Student: The target is a YwqK family antitoxin from Paenibacillaceae: MEKIVDEEMLDYDDDIRTYCDQPFTGIGYVKYPNGVTKRETHYKDGFPHGFRREWFPNGKIQTEYELRRGKVHGRRTYWHSNDSIRSIGHYEWGVELDYTEWSENGELIEKRKLDPESPDSNYKILLKFREHYSKYENL

The starting design is a 72-residue minibinder: MRKELTGEDLAEIEELIPLLARYHNENMGVDPDDESDRRDFGFSKREMLDFLEDAFADPDFDSEELRRILRR

Computed backbone of the complex, before any changes:
Amino acid sequence: MEKIVDEEMLDYDDDIRTYCDQPFTGIGYVKYPNGVTKRETHYKDGFPHGFRREWFPNGKIQTEYELRRGKVHGRRTYWHSNDSIRSIGHYEWGVELDYTEWSENGELIEKRKLDPESPDSNYKILLKFREHYSKYENL
Amino acid sequence: MRKELTGEDLAEIEELIPLLARYHNENMGVDPDDESDRRDFGFSKREMLDFLEDAFADPDFDSEELRRILRR
Repeated sequence: MEKIVDEEMLDYDDDIRTYCDQPFTGIGYVKYPNGVTKRETHYKDGFPHGFRREWFPNGKIQTEYELRRGKVHGRRTYWHSNDSIRSIGHYEWGVELDYTEWSENGELIEKRKLDPESPDSNYKILLKFREHYSKYENL
Repeated sequence: MRKELTGEDLAEIEELIPLLARYHNENMGVDPDDESDRRDFGFSKREMLDFLEDAFADPDFDSEELRRILRR
């Protein structure tokens, strides 16, 4: 059964979100004072896992994150308030793999890509995160 | 093949914790002004220790290279 609760009902036990003293699995939401949903976060066993979405006060989508065990894992999308895409990035265990950003008019502002050949690349840290988190999830 | 960690390894790991925490907050999609991001995308001390201990146990791991990356 999927529980949907106001995040005010959730507690922390160290780095784990809890509900009724148990690791929370379900959806936590936050609302603006006017009642419009501001944020929804999916949790599994107390960690953000699945999607997190945020909305502007007018109800239009502002962000969408794919998550595993509290880390951005998959696509992260931001929108401008005029419904155009602001940015798209892809992440693995929080490490940015690529990122593209556009203006409100659709003009390219910036494009980045992880370069595994760069001596200062986050790629080496990513390899360690892959090893660490893969082992942990498979237990 | 995992190596056993020495007391010197464990001391170095403790020195790296604040550097890894700062690196994570600055490089891994955390908005420092958003408490929810700090809590939800955080890297707890327990998780940081577990990660660093795994890394140091790898005989091919270069801790000096990690330190250089973390100090940027």

How does it sit on the target?

Tutor: All structures and outcomes here are computed predictions, untested by experiment. The binder's first helix lies against target K71, G94 and N122. Its second brings D37 and D40 to a patch of target arginines, while its third and fourth cover the target helix carrying K124, I125, K128, F129 and H132. We compare each design with the best so far, the reference.

Student: Binder R72, at the chain's end, rests against target D120. Would R72V bind less well than the start?

Tutor: No, it is predicted to bind about as well, so R72 stays. Valine finds no lasting contact, suggesting that the touch on D120 matters little.

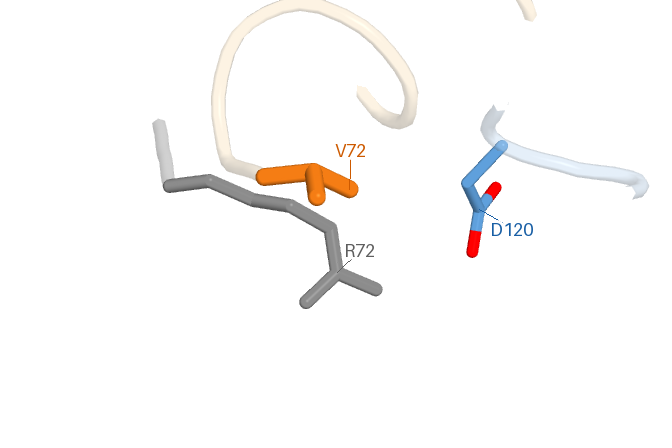
R72V beside target D120, with the old side chain gray, the new one orange and target residues blue. These views use one predicted model apiece and draw its polar contacts as dashes; the text goes by what most predictions agree on, which may be fewer bonds.

Student: Binder F43, in the loop after helix 2, lies against target F129. Which way does binding move with F43Y?

Tutor: Upward in the prediction, making this the reference. Tyrosine keeps F129, adds packing against target K71 and hydrogen-bonds to target Y133. Its hydroxyl probably helps anchor the ring.

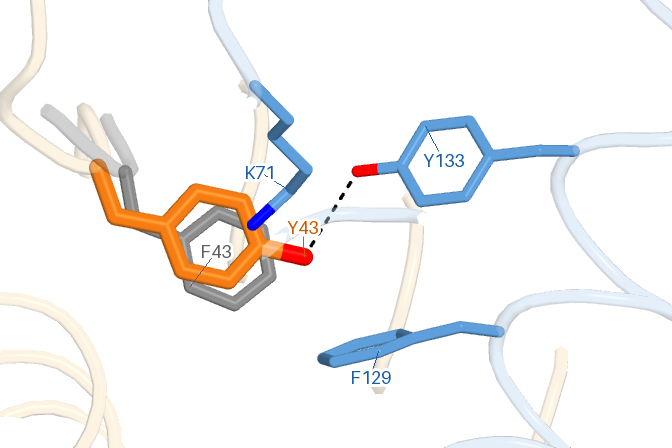
F43Y with target K71, F129 and Y133.

Student: Binder S36, in helix 2, only grazes target E7, Y12 and R39. Would skipping S36T mean missing a better binder?

Tutor: No, predicted binding is about the same, and S36 stays. Threonine grazes the same residues, so its extra methyl apparently adds little.

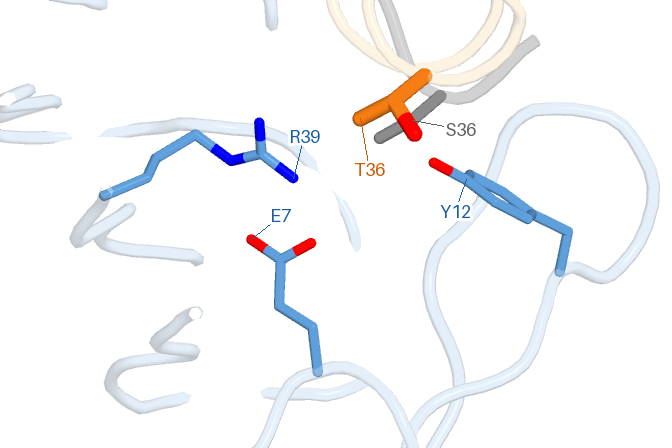
S36T with target E7, Y12 and R39.

Student: Binder H24, in helix 1, hydrogen-bonds to target K71. Would H24E bind less well than the reference?

Tutor: Yes, less well, as modelled. Glutamate forms a salt bridge with K71, but binder Y43 loses its contacts with target K71 and Y133. The new charge pair may cost more nearby than it brings.

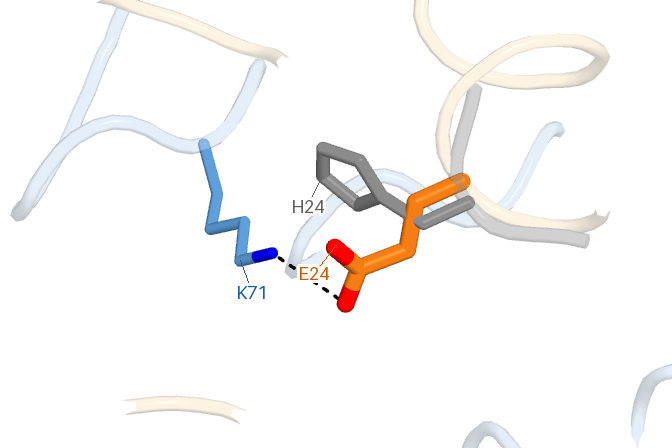
H24E with target K71.

Student: Binder Y43 still touches target K71, F129 and Y133 in the reference. Where does Y43I take binding?

Tutor: Downward, by prediction. Isoleucine only brushes F129 and Y133. It probably lacks the reach of the ring, and it has no hydroxyl to offer.

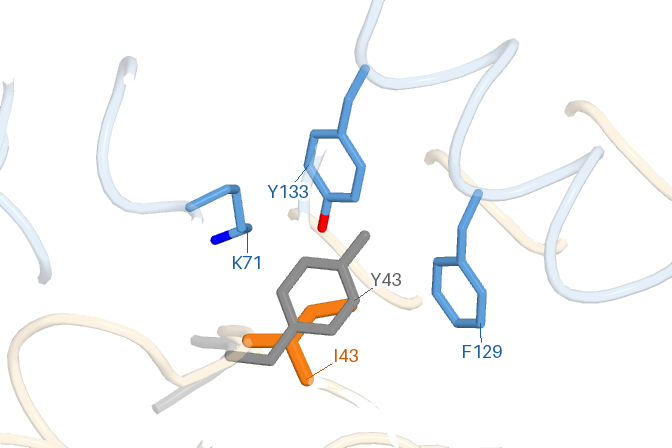
Y43I with target K71, F129 and Y133.

Student: Binder M28, in helix 1, nestles against target K71, V72 and G94, its backbone bonding to target R76. Would I miss an improvement by dropping M28E?

Tutor: No, predicted binding falls sharply. Glutamate keeps V72, G94 and R76 and hydrogen-bonds to the V72 backbone, but loses K71. Pulling a charge out of water without a salt bridge is probably expensive.

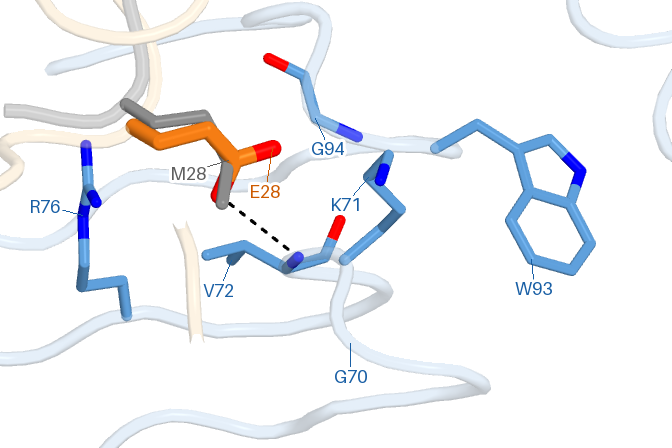
M28E with target K71, V72, R76 and G94.

Student: In helix 4, binder E65 forms a salt bridge with target K124, and binder L70 skims target I125. Would E65D/L70Y weaken binding?

Tutor: Yes, it is expected to. Aspartate touches K124 without the bridge, and tyrosine finds no steady partner. The shorter acid may be responsible, but this design cannot separate the changes.

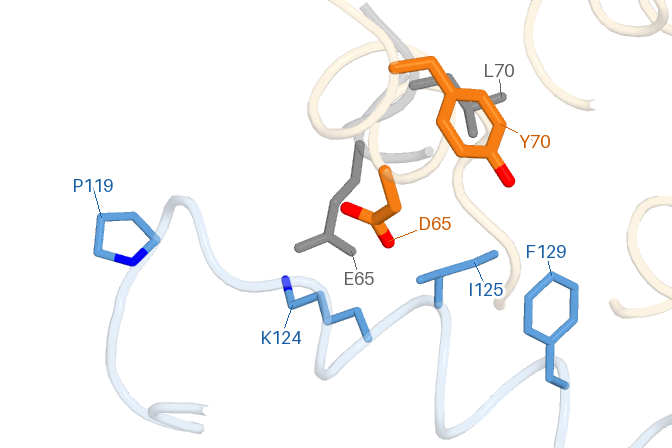
E65D/L70Y with target K124 and I125.

Student: Binder R39, in helix 2, leans on target Y12, while binder Y43 bonds to target Y133. Which direction does binding go with R39F/Y43F?

Tutor: The prediction goes down. The phenylalanines preserve packing against target Y12, K71 and F129, but the Y133 bond disappears. Undoing F43Y probably contributes, while the share of R39F is unclear.

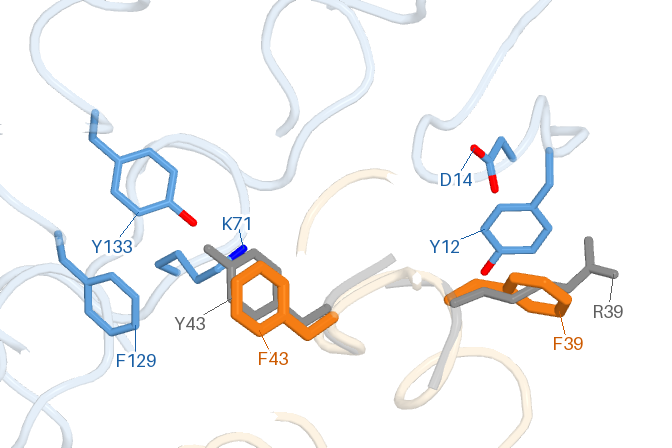
R39F/Y43F with target Y12, K71, F129 and Y133.

Student: Binder D40, in helix 2, forms salt bridges with target R17 and R52 and hydrogen bonds with the target's Y12 and Y43. Is D40L worth keeping?

Tutor: No, computed binding declines. Leucine trades that network for packing against target P48, which seems poor compensation in such a polar patch.

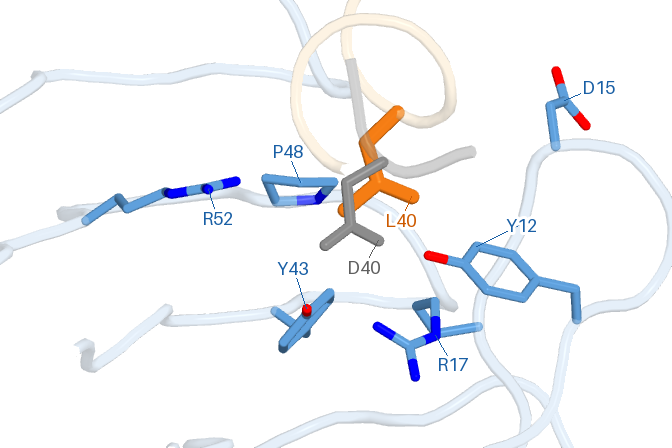
D40L with target Y12, R17, Y43, P48 and R52.

Student: Back to binder M28, against target K71, V72 and G94. Would the uncharged M28N bind less well than the reference?

Tutor: Yes, the prediction is weaker. Asparagine touches V72 and bonds to its backbone, but loses K71 and G94. Both polar replacements gain that bond yet fare worse, suggesting that methionine's nonpolar packing matters more.

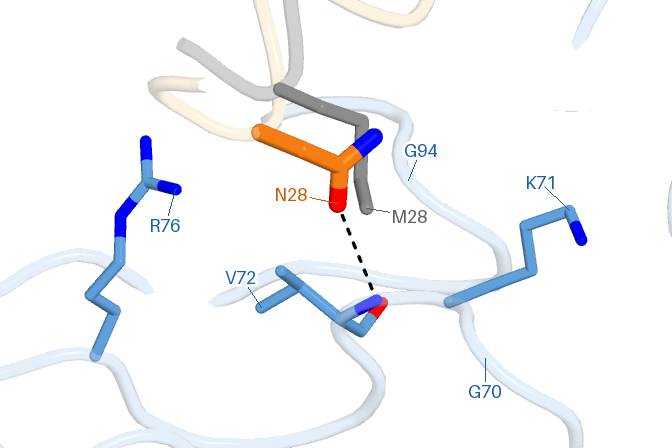
M28N with target K71, V72, R76 and G94.

Student: In helix 1, binder Y23 bonds to target N122 and touches I125, while binder H24 bonds to target K71. How does binding move with Y23H/H24M?

Tutor: Upward, as modelled, so both join F43Y in the reference. Histidine keeps the N122 bond but loses I125. Methionine leaves K71 to settle against target V95 and F129, and binder Y43 gains a bond to the target W93 backbone. The new hydrophobic packing plausibly helps, though neither change is tested alone.

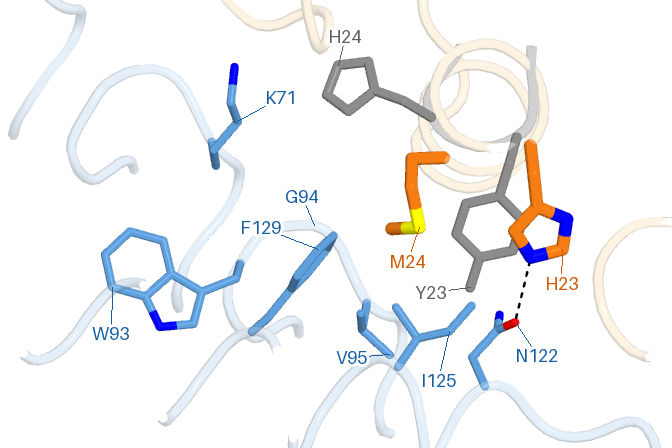
Y23H/H24M with target K71, V95, N122, I125 and F129.

Student: Binder R39 now bonds to the target D14 backbone as well as leaning on Y12. Would passing over R39L cost me a better binder?

Tutor: No, predicted binding drops. Leucine keeps Y12, but its side chain cannot hydrogen-bond to D14, so arginine's polar tip appears useful.

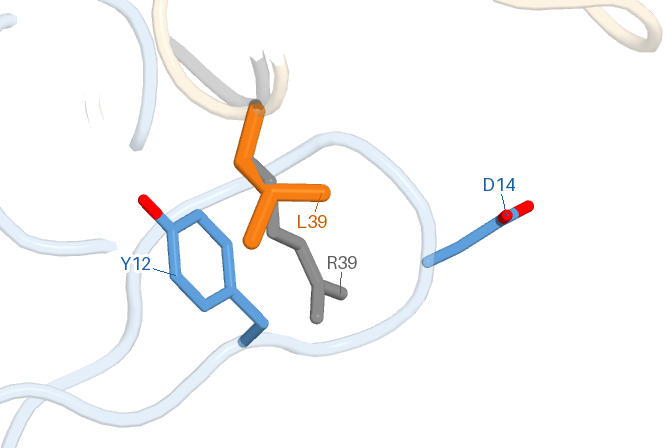
R39L with target Y12 and D14.

Student: Binder N27, in helix 1, hydrogen-bonds to target N122. Would N27D bind less well?

Tutor: No, about as well in the prediction, and N27 stays. The similarly shaped aspartate keeps the bond, which may be why the charge is tolerated.

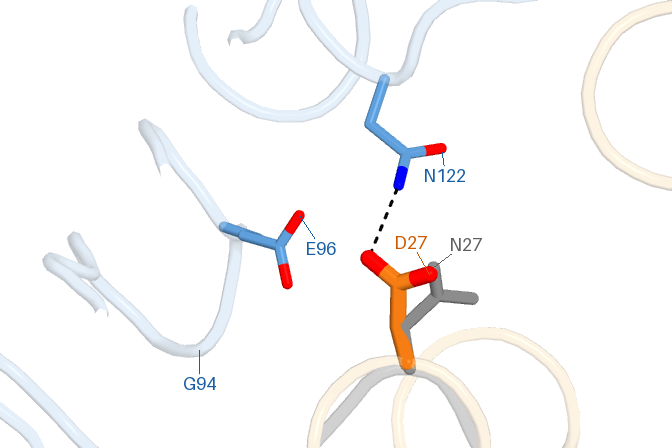
N27D with target G94, E96 and N122.

Student: In this reference, binder S36 bonds to target R52, and binder M48, in helix 3, touches target F129. Which way does S36D/M48I send binding?

Tutor: Downward, as computed. Aspartate swaps R52 for a salt bridge with target R39, while isoleucine has no stable contact. Losing F129 could outweigh the bridge, but either change may be responsible.

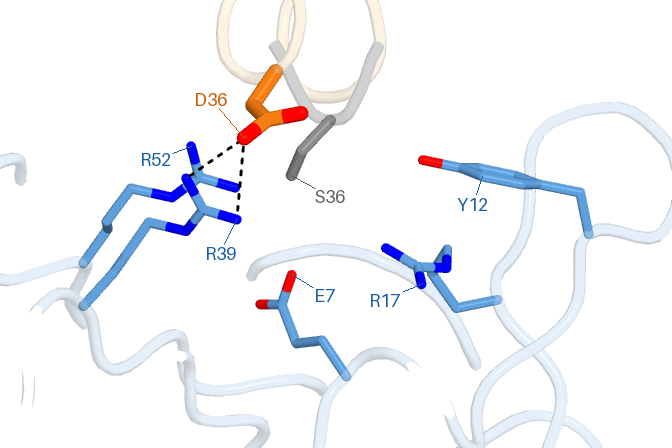
S36D with target R17, R39 and R52.

Student: Binder E35, in helix 2, hardly reaches target Y12, and binder D54, in helix 3, hydrogen-bonds to target H132. Would dropping E35K/D54S mean missing an improvement?

Tutor: No, it is predicted to bind far worse. Lysine finds no steady partner, serine only brushes H132, and binder R39 loses its bond to target D14. Those losses may contribute, but they don't clearly explain so large a fall or show which change drives it.

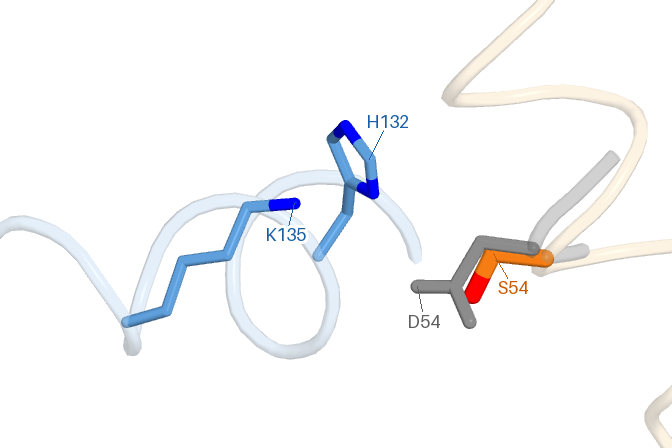
D54S with target H132 and K135.

Student: Binder F41, in helix 2, rests against target R52 and Y65. Would F41R bind less well than the reference?

Tutor: No, it is predicted to bind better and becomes the reference. Arginine keeps Y65 but sits near target R52 and R76, which should repel it, so its own contacts don't explain the gain. The benefit may lie elsewhere: binder R39 gains a salt bridge with target D15, and binder M28 regains target V72.

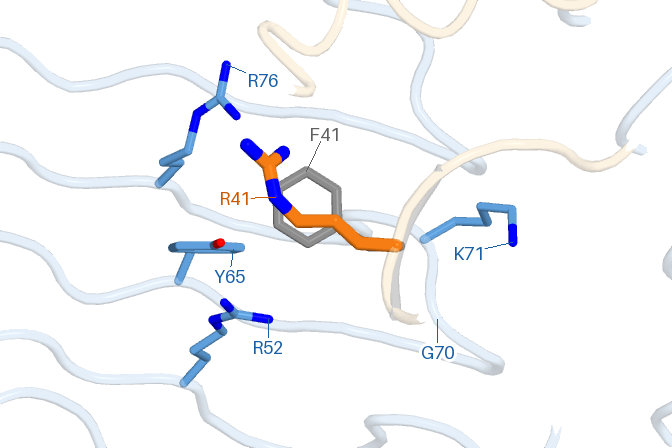
F41R with target R52, Y65 and R76.

Student: Binder S36 now just skims target Y12, R17 and R39. Where does binding go with S36W?

Tutor: Down, in the prediction. Tryptophan lies against Y12 and R17, but binder R39 loses its bridge to target D15, and binder M48 loses target F129. The bulky ring may shift how the binder sits.

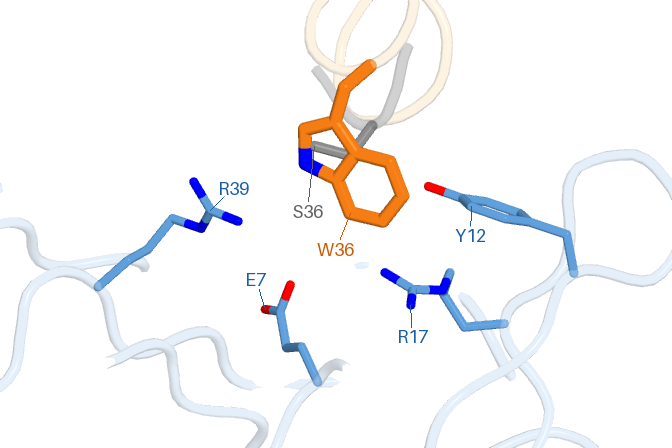
S36W with target Y12, R17 and R39.

Student: Binder E65 still has its salt bridge to target K124. Should I hold on to E65T?

Tutor: No, modelled binding declines. Threonine touches K124 but cannot pair with its charge. Since aspartate also misses the bridge, both length and charge probably matter.

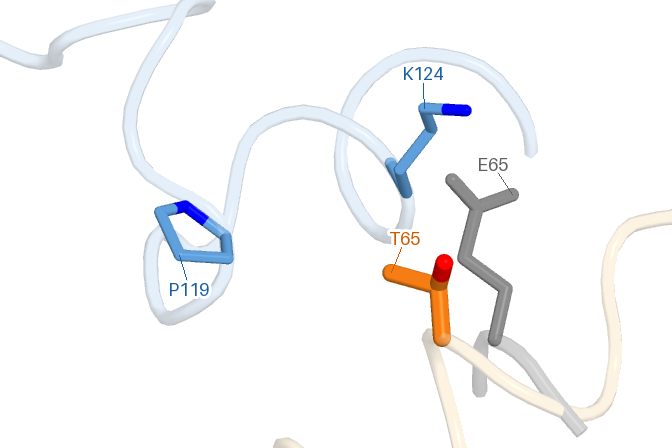
E65T with target P119 and K124.

Student: Which design is best overall?

Tutor: The one carrying Y23H/H24M/F41R/F43Y, which has a confidently modelled interface and is predicted to bind far better than the start: MRKELTGEDLAEIEELIPLLARHMNENMGVDPDDESDRRDRGYSKREMLDFLEDAFADPDFDSEELRRILRR

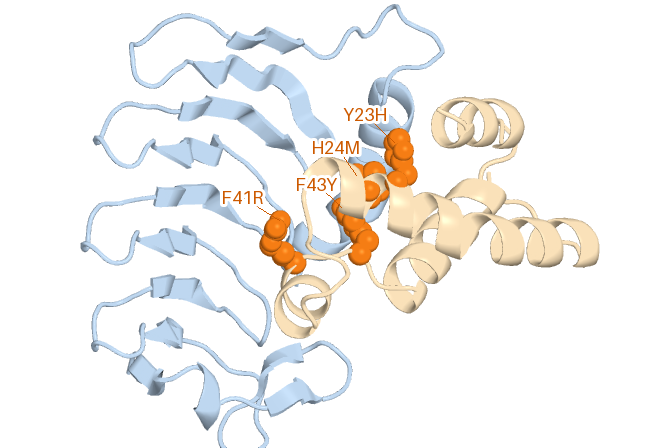
The final complex, with the target pale blue, the binder pale orange and side chains that differ from the start as orange spheres.

Student: What does this target want from a binder?

Tutor: The predictions favor nonpolar packing around target V72, G94, V95 and F129, supplied by binder M24, M28, M48 and F51, although M24 is supported only together with H23. At binder position 43 they favor tyrosine, which both packs and hydrogen-bonds.

Around that core, they favor polar partners: binder R39 for target D14 and D15, an acid at binder 40 for target R17, and a long acid at binder 65 for target K124. Binder D54, against target H132, is probably worth preserving, and arginine beats phenylalanine at binder 41 for uncertain reasons.

On the binder, they argue against polar replacements at 28, glutamate at 24, leucine at 39 or 40, isoleucine at 43 and a bulky ring at 36. A new salt bridge or hydrogen bond needs weighing against the contacts it displaces.